The target is alpha-D-ribose 1-methylphosphonate 5-triphosphate synthase subunit PhnG.

Target sequence: MISADRKDAASQTASGRKRAADLLARAERSELSAVWDALPEKPTAHPVRGPETGLVMVRGRIGGGGAPFNLGEVTVTRATVRLESGSIGHAQALGTDREKARLAAIFDALWQEEATRDFVEQALLSPIAERIAAADRRKADETAATRVDFFTMVRGDN

Starting minibinder, the first template: GETVTFVLDLPDGDESDTYTYTLDDDENIFVDVFAERKGDKVDVEVFFWRIDDDGQLYFFDYQELTVEIPEDEDKVKIEVTLN

Modelled complex:
Amino acid sequence: MISADRKDAASQTASGRKRAADLLARAERSELSAVWDALPEKPTAHPVRGPETGLVMVRGRIGGGGAPFNLGEVTVTRATVRLESGSIGHAQALGTDREKARLAAIFDALWQEEATRDFVEQALLSPIAERIAAADRRKADETAATRVDFFTMVRGDN
Amino acid sequence: GETVTFVLDLPDGDESDTYTYTLDDDENIFVDVFAERKGDKVDVEVFFWRIDDDGQLYFFDYQELTVEIPEDEDKVKIEVTLN
């Protein structure tokens, strides 16, 4: 019985880290830079890895039953940093923007620290999540508006 | 779930690397790992990513583990199970 409370707390932190990392990977450079520039004291971060750009092979299947095919190579930029506090931050982002990846890694590290977690959530992650949710709503509205019968539609306009 | 296995070299006491795996359904994932030696133990963080059909980067799992190795050993074998 008591282990359930401890598991819930540990699970919430791990789940929160997943959400934070996912949102940071989808951040725009301008979102990261704005929050960074607004910090009254910027943490010192030392590189552990990168920022560096690499390629990832993407495969997919469209339709069913067929062999998978290459969708192509996607460029990702990744970084790992250590703050002077000792916290390790890690980030990946599509594209070649090294500063975007570095800043995302720094905010991942700050999110892990109790003193700065709420700030990162409120100033950065929540606005990113809202932008993504708004974009998803707009895409769903446009898709629905272009279809003759939603319940019998063919998914061909994605 | 699926089990992902990799071996890291820690010549300077830490290492960060990326591995690509093909799962049973030919879906590619890539795995970022950071490992840091603390004596005869190695603390490991593992980050699991994929790119969805729309080309969007997607972080779908995070795991931590500790592995024991002798102090004079540079290599650590890591096994993690996807959920």

Binding has not been measured; all structures and effects here are computed predictions.

## Step 1: S16->P, D17->Y, Y58->R

Binder loop residue S16 rests on target R49, which D17 grazes from strand 2; Y58, on strand 5, brushes target D22. The thing to know about these edits is that they greatly strengthen the predicted interaction. P16 meets target V48, while R58 forms a salt bridge with target D22 and lies against R26. That bridge may outweigh repulsion from R26, though its contribution is not isolated. This design becomes the template.

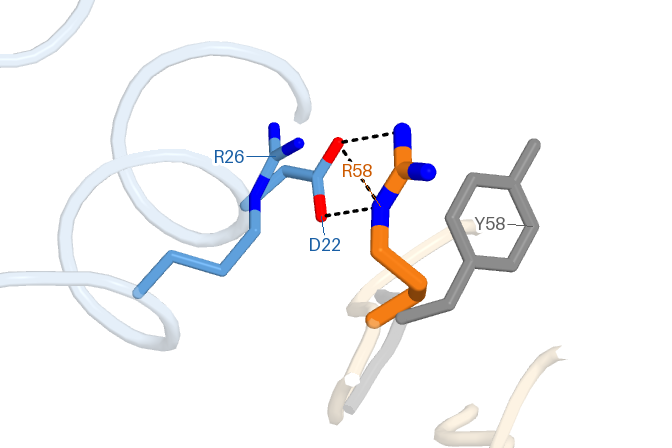
Y58->R beside target D22 and R26, with the old side chain gray, the new one orange and target residues blue. These views use one predicted model apiece and draw its polar contacts as dashes; the text follows the consensus of the predictions, so the two can differ.

## Step 2: V7->N

Binder V7, on strand 1, has no lasting target contact. Annotation for the binder: V7->N makes it bind better in the prediction. N7 also stays clear of the target. Hydrogen bonds appear from binder T20 to target R78 and binder E45 to target H90, but their link to the edit is unexplained. The template keeps N7.

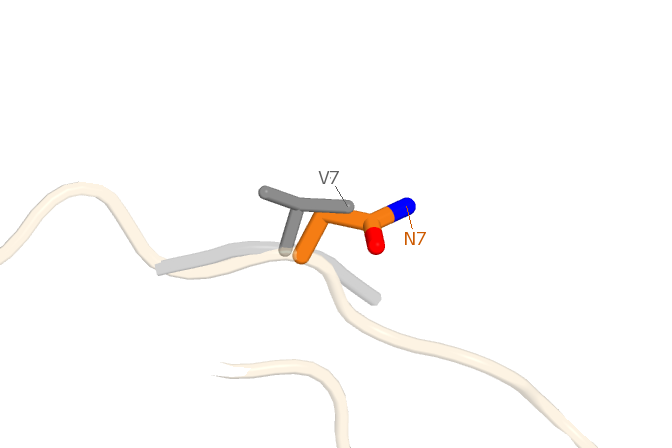
V7->N, with no target residue near enough to draw.

## Step 3: F34->N, W49->K, R58->H

Binder F34 (strand 3) covers target T80, I88 and H90, W49 (strand 4) meets target A91 and Q92, and R58 pairs with target D22. Our model estimates that these edits sharply diminish binding. The binder can no longer be placed reliably, so new contacts are unknown. Losing aromatic packing and the arginine together is a plausible cause. The template stands.

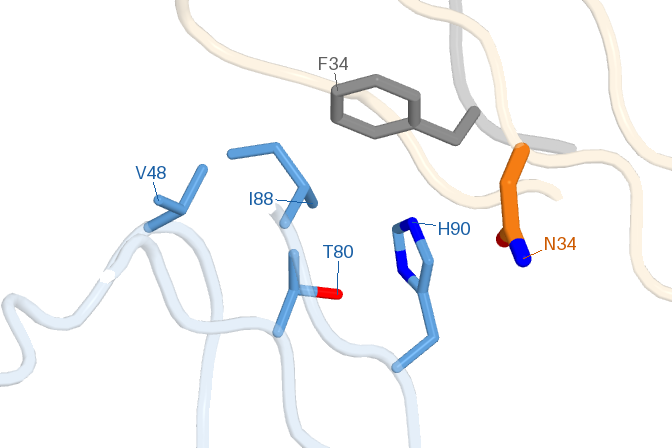
F34->N with target V48, T80, I88 and H90.

## Step 4: F34->V

Only binder F34 changes, giving up its ring over target T80, I88 and H90. The thing to know about F34->V is that it weakens the modelled interaction. V34 retains only target T80, suggesting that valine is too short to span this patch here. The template keeps F34.

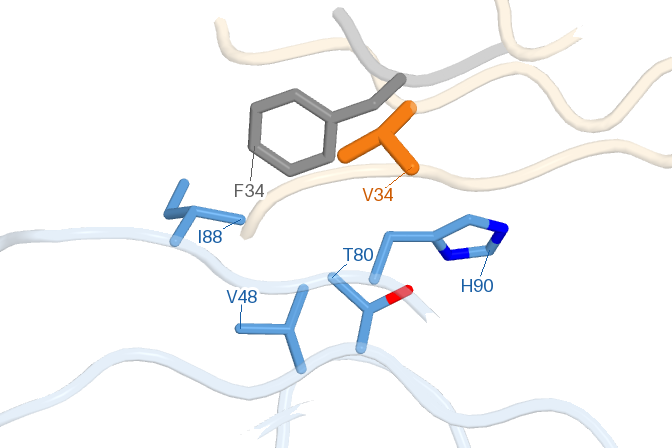
F34->V with target V48, T80, I88 and H90.

## Step 5: R58->K

Binder R58 lies along target D22 and R26, salt-bridging to D22. Annotation for the binder: with R58->K, it is expected to bind far worse. Lysine loses the bridge and packing but remains near the positive target R26. Charge alone seems insufficient; arginine's reach and broad guanidinium group probably matter. R58 stays.

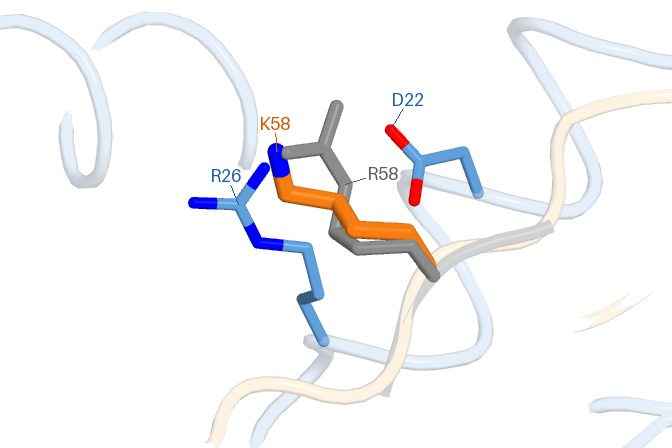
R58->K with target D22 and R26.

## Step 6: T20->E, W49->H

Binder T20, on strand 2, hydrogen-bonds to target R49 and R78; W49 touches target A91 and Q92. Our model estimates that the pair diminishes binding. E20 salt-bridges to both arginines but approaches the negative target E52, and binder D32 switches from target R49 to R78. H49 retains only target Q92. Repulsion, rearranged pairing or the smaller ring could be responsible. Neither edit is kept.

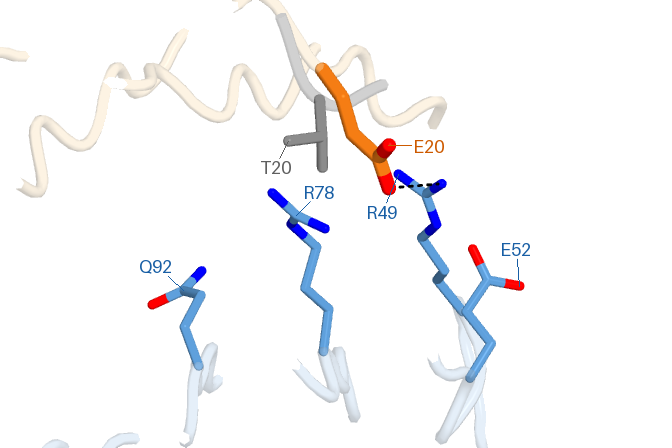
T20->E with target R49, E52, R78 and Q92.

## Step 7: Y19->H, F59->A

Binder Y19 (strand 2) skims target R49, and F59 (strand 5) leans on target K18, A21 and D22. The thing to know about this pair is that it strengthens the computed interaction. H19 remains marginal. A59 loses target K18 but keeps the backbone hydrogen bond to D22, while binder F47 gains target R17 and A21, and binder W49 also reaches A21. Less bulk may let the target helix settle against these rings, although neither edit is tested alone. Both enter the template.

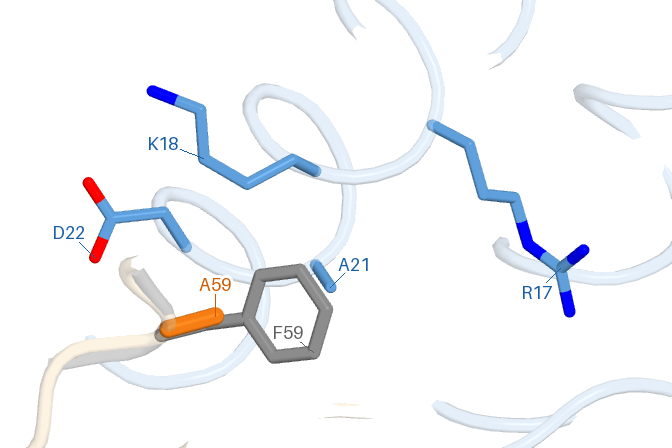
F59->A with target R17, K18, A21 and D22.

## Step 8: Y17->D

Binder Y17, which has no persistent target contact, reverts to aspartate. Annotation for the binder: Y17->D makes its predicted binding worse. D17 has no stable contact either, so contacts do not explain this; tyrosine may simply suit a strand better. Y17 stays.

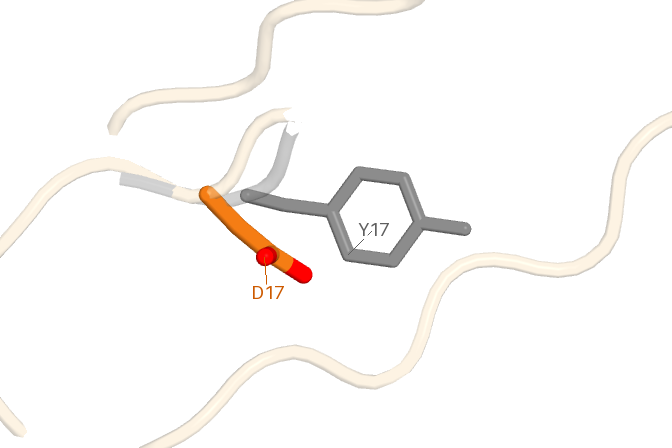
Y17->D, with no target residue within drawing range.

## Step 9: F34->V, E36->D

On binder strand 3, F34 now covers target I88 and H90, and E36 pairs with target R82. Our model estimates that these edits leave binding about the same. V34 touches target H90, while D36 preserves the salt bridge and meets target I88. Binder P16 and T18 gain target I88 and T80, respectively. This packing may offset the cost of valine seen in step 4, though the template also differs. Neither edit is adopted.

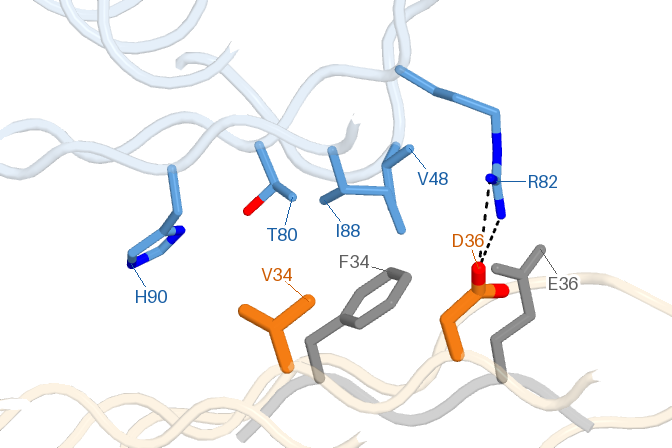
F34->V and E36->D with target V48, T80, R82, I88 and H90.

## Step 10: T20->S, A35->L, L82->V

Binder T20 hydrogen-bonds to target R49 and R78; A35 (strand 3) and L82 (strand 6) lack regular target contacts. The thing to know about these edits is that they weaken the predicted interaction. S20 holds only target R78, and binder D32 loses its bridge to target R49. Threonine may help position that arginine, though L35 and V82, still off the interface, could disturb the fold. The template is unchanged.

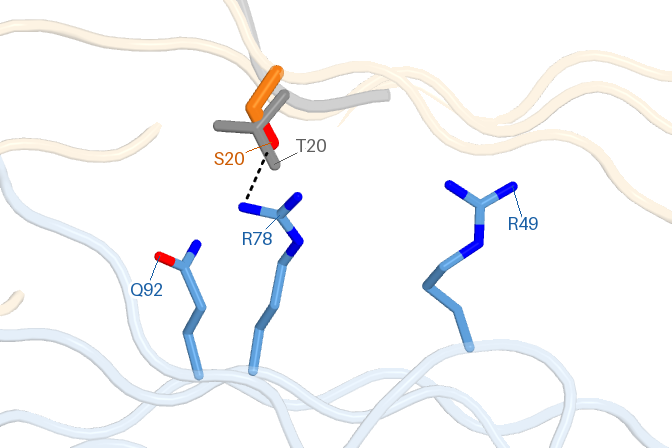
T20->S with target R49, R78 and Q92.

## Step 11: F34->W, L57->F, R58->Y

Binder F34 sits on target I88 and H90, L57 (strand 5) nestles among target A25, Q92, A93 and L94, and R58 pairs with target D22. Annotation for the binder: these edits make its modelled binding far worse. W34 keeps the same partners, F57 trades target A25 and A93 for V76, and Y58 hardly reaches target D22 or R26. Given step 5, losing arginine is a likely contributor. All are discarded.

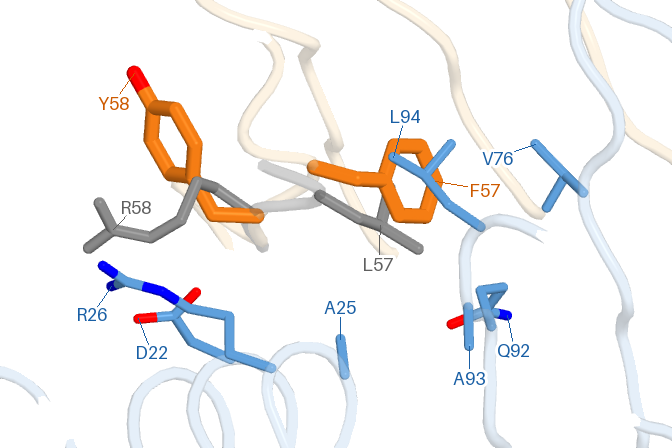
L57->F and R58->Y with target D22, A25, R26, V76, Q92, A93 and L94.

## Step 12: Y17->D, E36->D

Binder Y17 has no regular target partner, while E36 salt-bridges to target R82. Our model estimates that the pair diminishes binding. Neither aspartate holds a target contact, so the shorter D36 seems a less dependable partner for R82 than step 9 suggests. Y17->D alone, however, could account for the decline. The template stands.

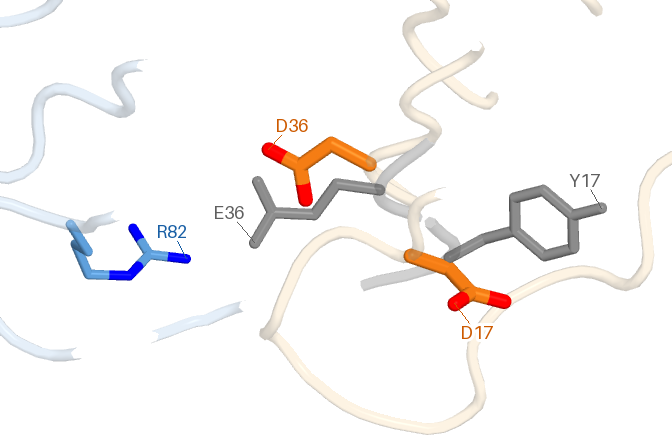
E36->D and Y17->D with target R82.

## Step 13: E27->D, E45->K, Y62->S

Binder loop residue E27 lies off the interface. E45 (strand 4) bonds to target R17 and H90, and Y62 (strand 5) rests on target A14, R17 and K18, hydrogen-bonding to R17. The thing to know about these edits is that they greatly weaken the computed interaction. D27 remains uninvolved, S62 retains only target K18, and K45 touches target I88 while placing positive charge near R17. Turning attraction into repulsion is the likeliest cause. None is kept.

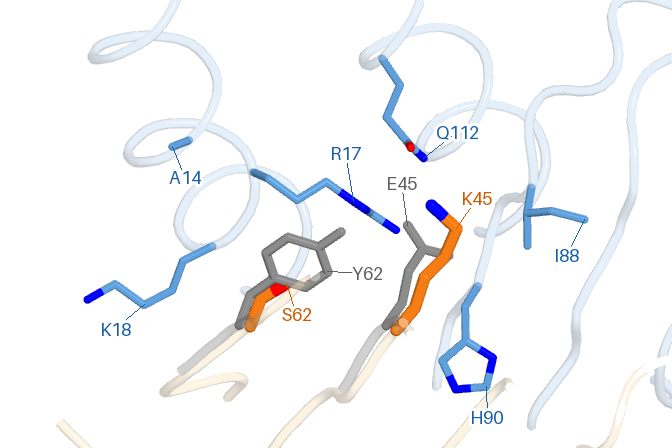
Y62->S and E45->K with target A14, R17, K18, I88, H90 and Q112.

## Step 14: D32->A, Q56->Y, Y62->Q

Binder D32 (strand 3) bonds to target R49 and Q92, Q56 (strand 5) grazes target R26 and L94, and Y62 covers target A14, R17 and K18. Annotation for the binder: with these edits, it is predicted to bind far worse. A32 forfeits its salt bridge and hydrogen bond, Y56 meets target R26, and Q62 loses target A14 and the hydrogen bond to R17. Removing the aspartate may cost most, but this is not isolated. The template is retained.

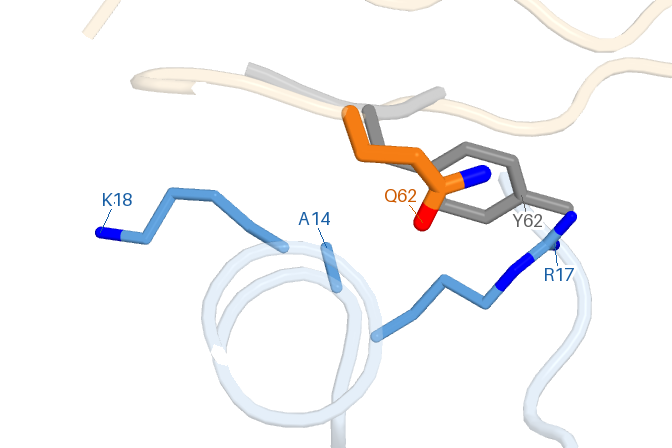
Y62->Q with target A14, R17 and K18.

## Step 15: Y62->L

Binder Y62, against target A14, R17 and K18, now changes alone. Our model estimates that Y62->L makes little difference to binding. L62 touches only target R17, which gains a possibly compensating salt bridge from binder E64. Tyrosine thus seems replaceable, pointing toward E45->K and D32->A in the preceding steps, although polar replacements need not behave like leucine. The template keeps Y62.

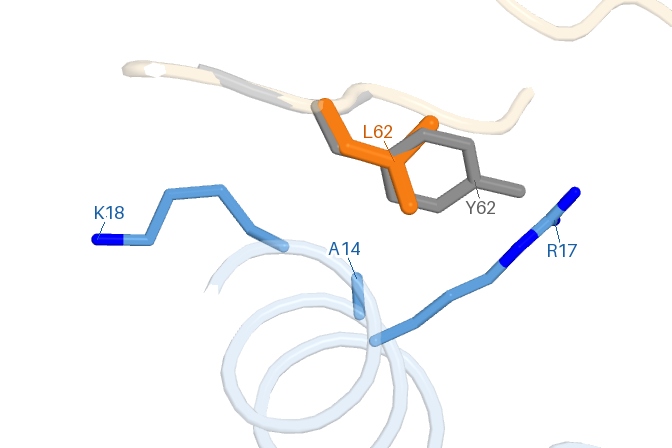
Y62->L with target A14, R17 and K18.

## Step 16: N28->D, L57->E, F60->K

Binder N28 (strand 3) touches target V58 and hydrogen-bonds to the R59 backbone. Binder L57 sits among target A25, Q92, A93 and L94, while F60 (strand 5) brushes target K18. The thing to know about these edits is that they severely weaken the predicted interaction. D28 preserves the backbone bond and K60 stays peripheral. E57 hydrogen-bonds to target Q92 but loses A25 and A93, and binder D32 loses its own bond to Q92. A charge probably suits this largely nonpolar pocket poorly. The edits are dropped.

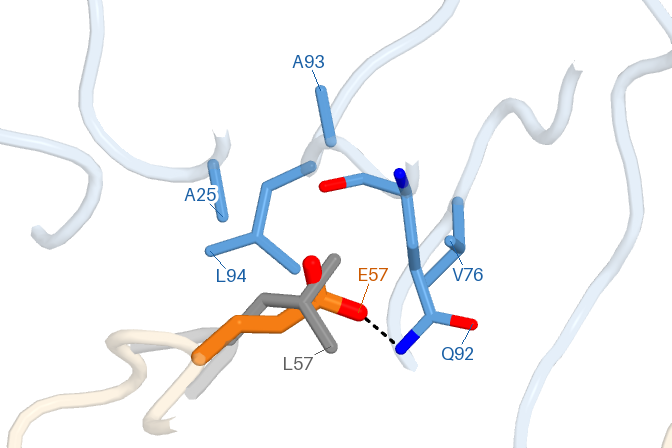
L57->E with target A25, V76, Q92, A93 and L94.

## Final design and target preferences

The best design is the template from step 7, predicted to bind far better than the start. It carries V7->N, S16->P, D17->Y, Y19->H, Y58->R and F59->A.

Final sequence: GETVTFNLDLPDGDEPYTHTYTLDDDENIFVDVFAERKGDKVDVEVFFWRIDDDGQLRAFDYQELTVEIPEDEDKVKIEVTLN

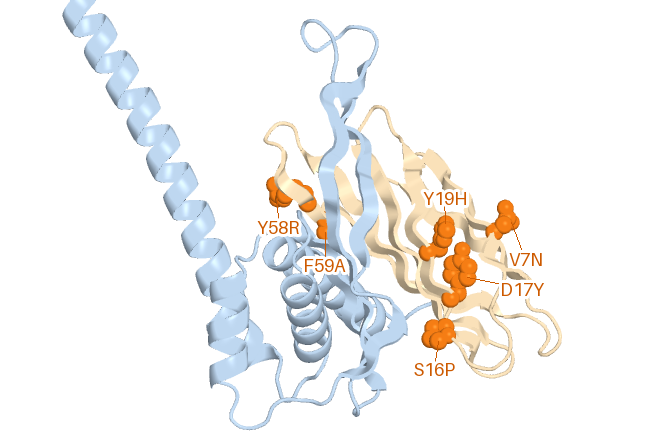
The final complex, with the target pale blue, the binder pale orange and side chains changed from the start as orange spheres.

The predictions favor a binder sheet with a nonpolar centre: aromatic F30, F34, F47 and W49 against the target's strands and helix, and leucine at 57 between target A25 and L94. Around it, acidic binder residues D26, D32, E36 and E45 pair with target R59, R49, R82 and R17, respectively, while neutral T20 and N28 supply hydrogen bonds.

Single edits to the binder support arginine at 58, facing target D22, and phenylalanine at 34, as well as N7 and Y17 outside the direct contacts. A small residue at 59 is favored in combination with H19, and position 62 tolerates leucine. The predictions argue against replacing R58, even with lysine. Less directly, from combined edits, they also argue against stripping the central rings, charging position 57, removing the acid at 32 or reversing the charge at 45.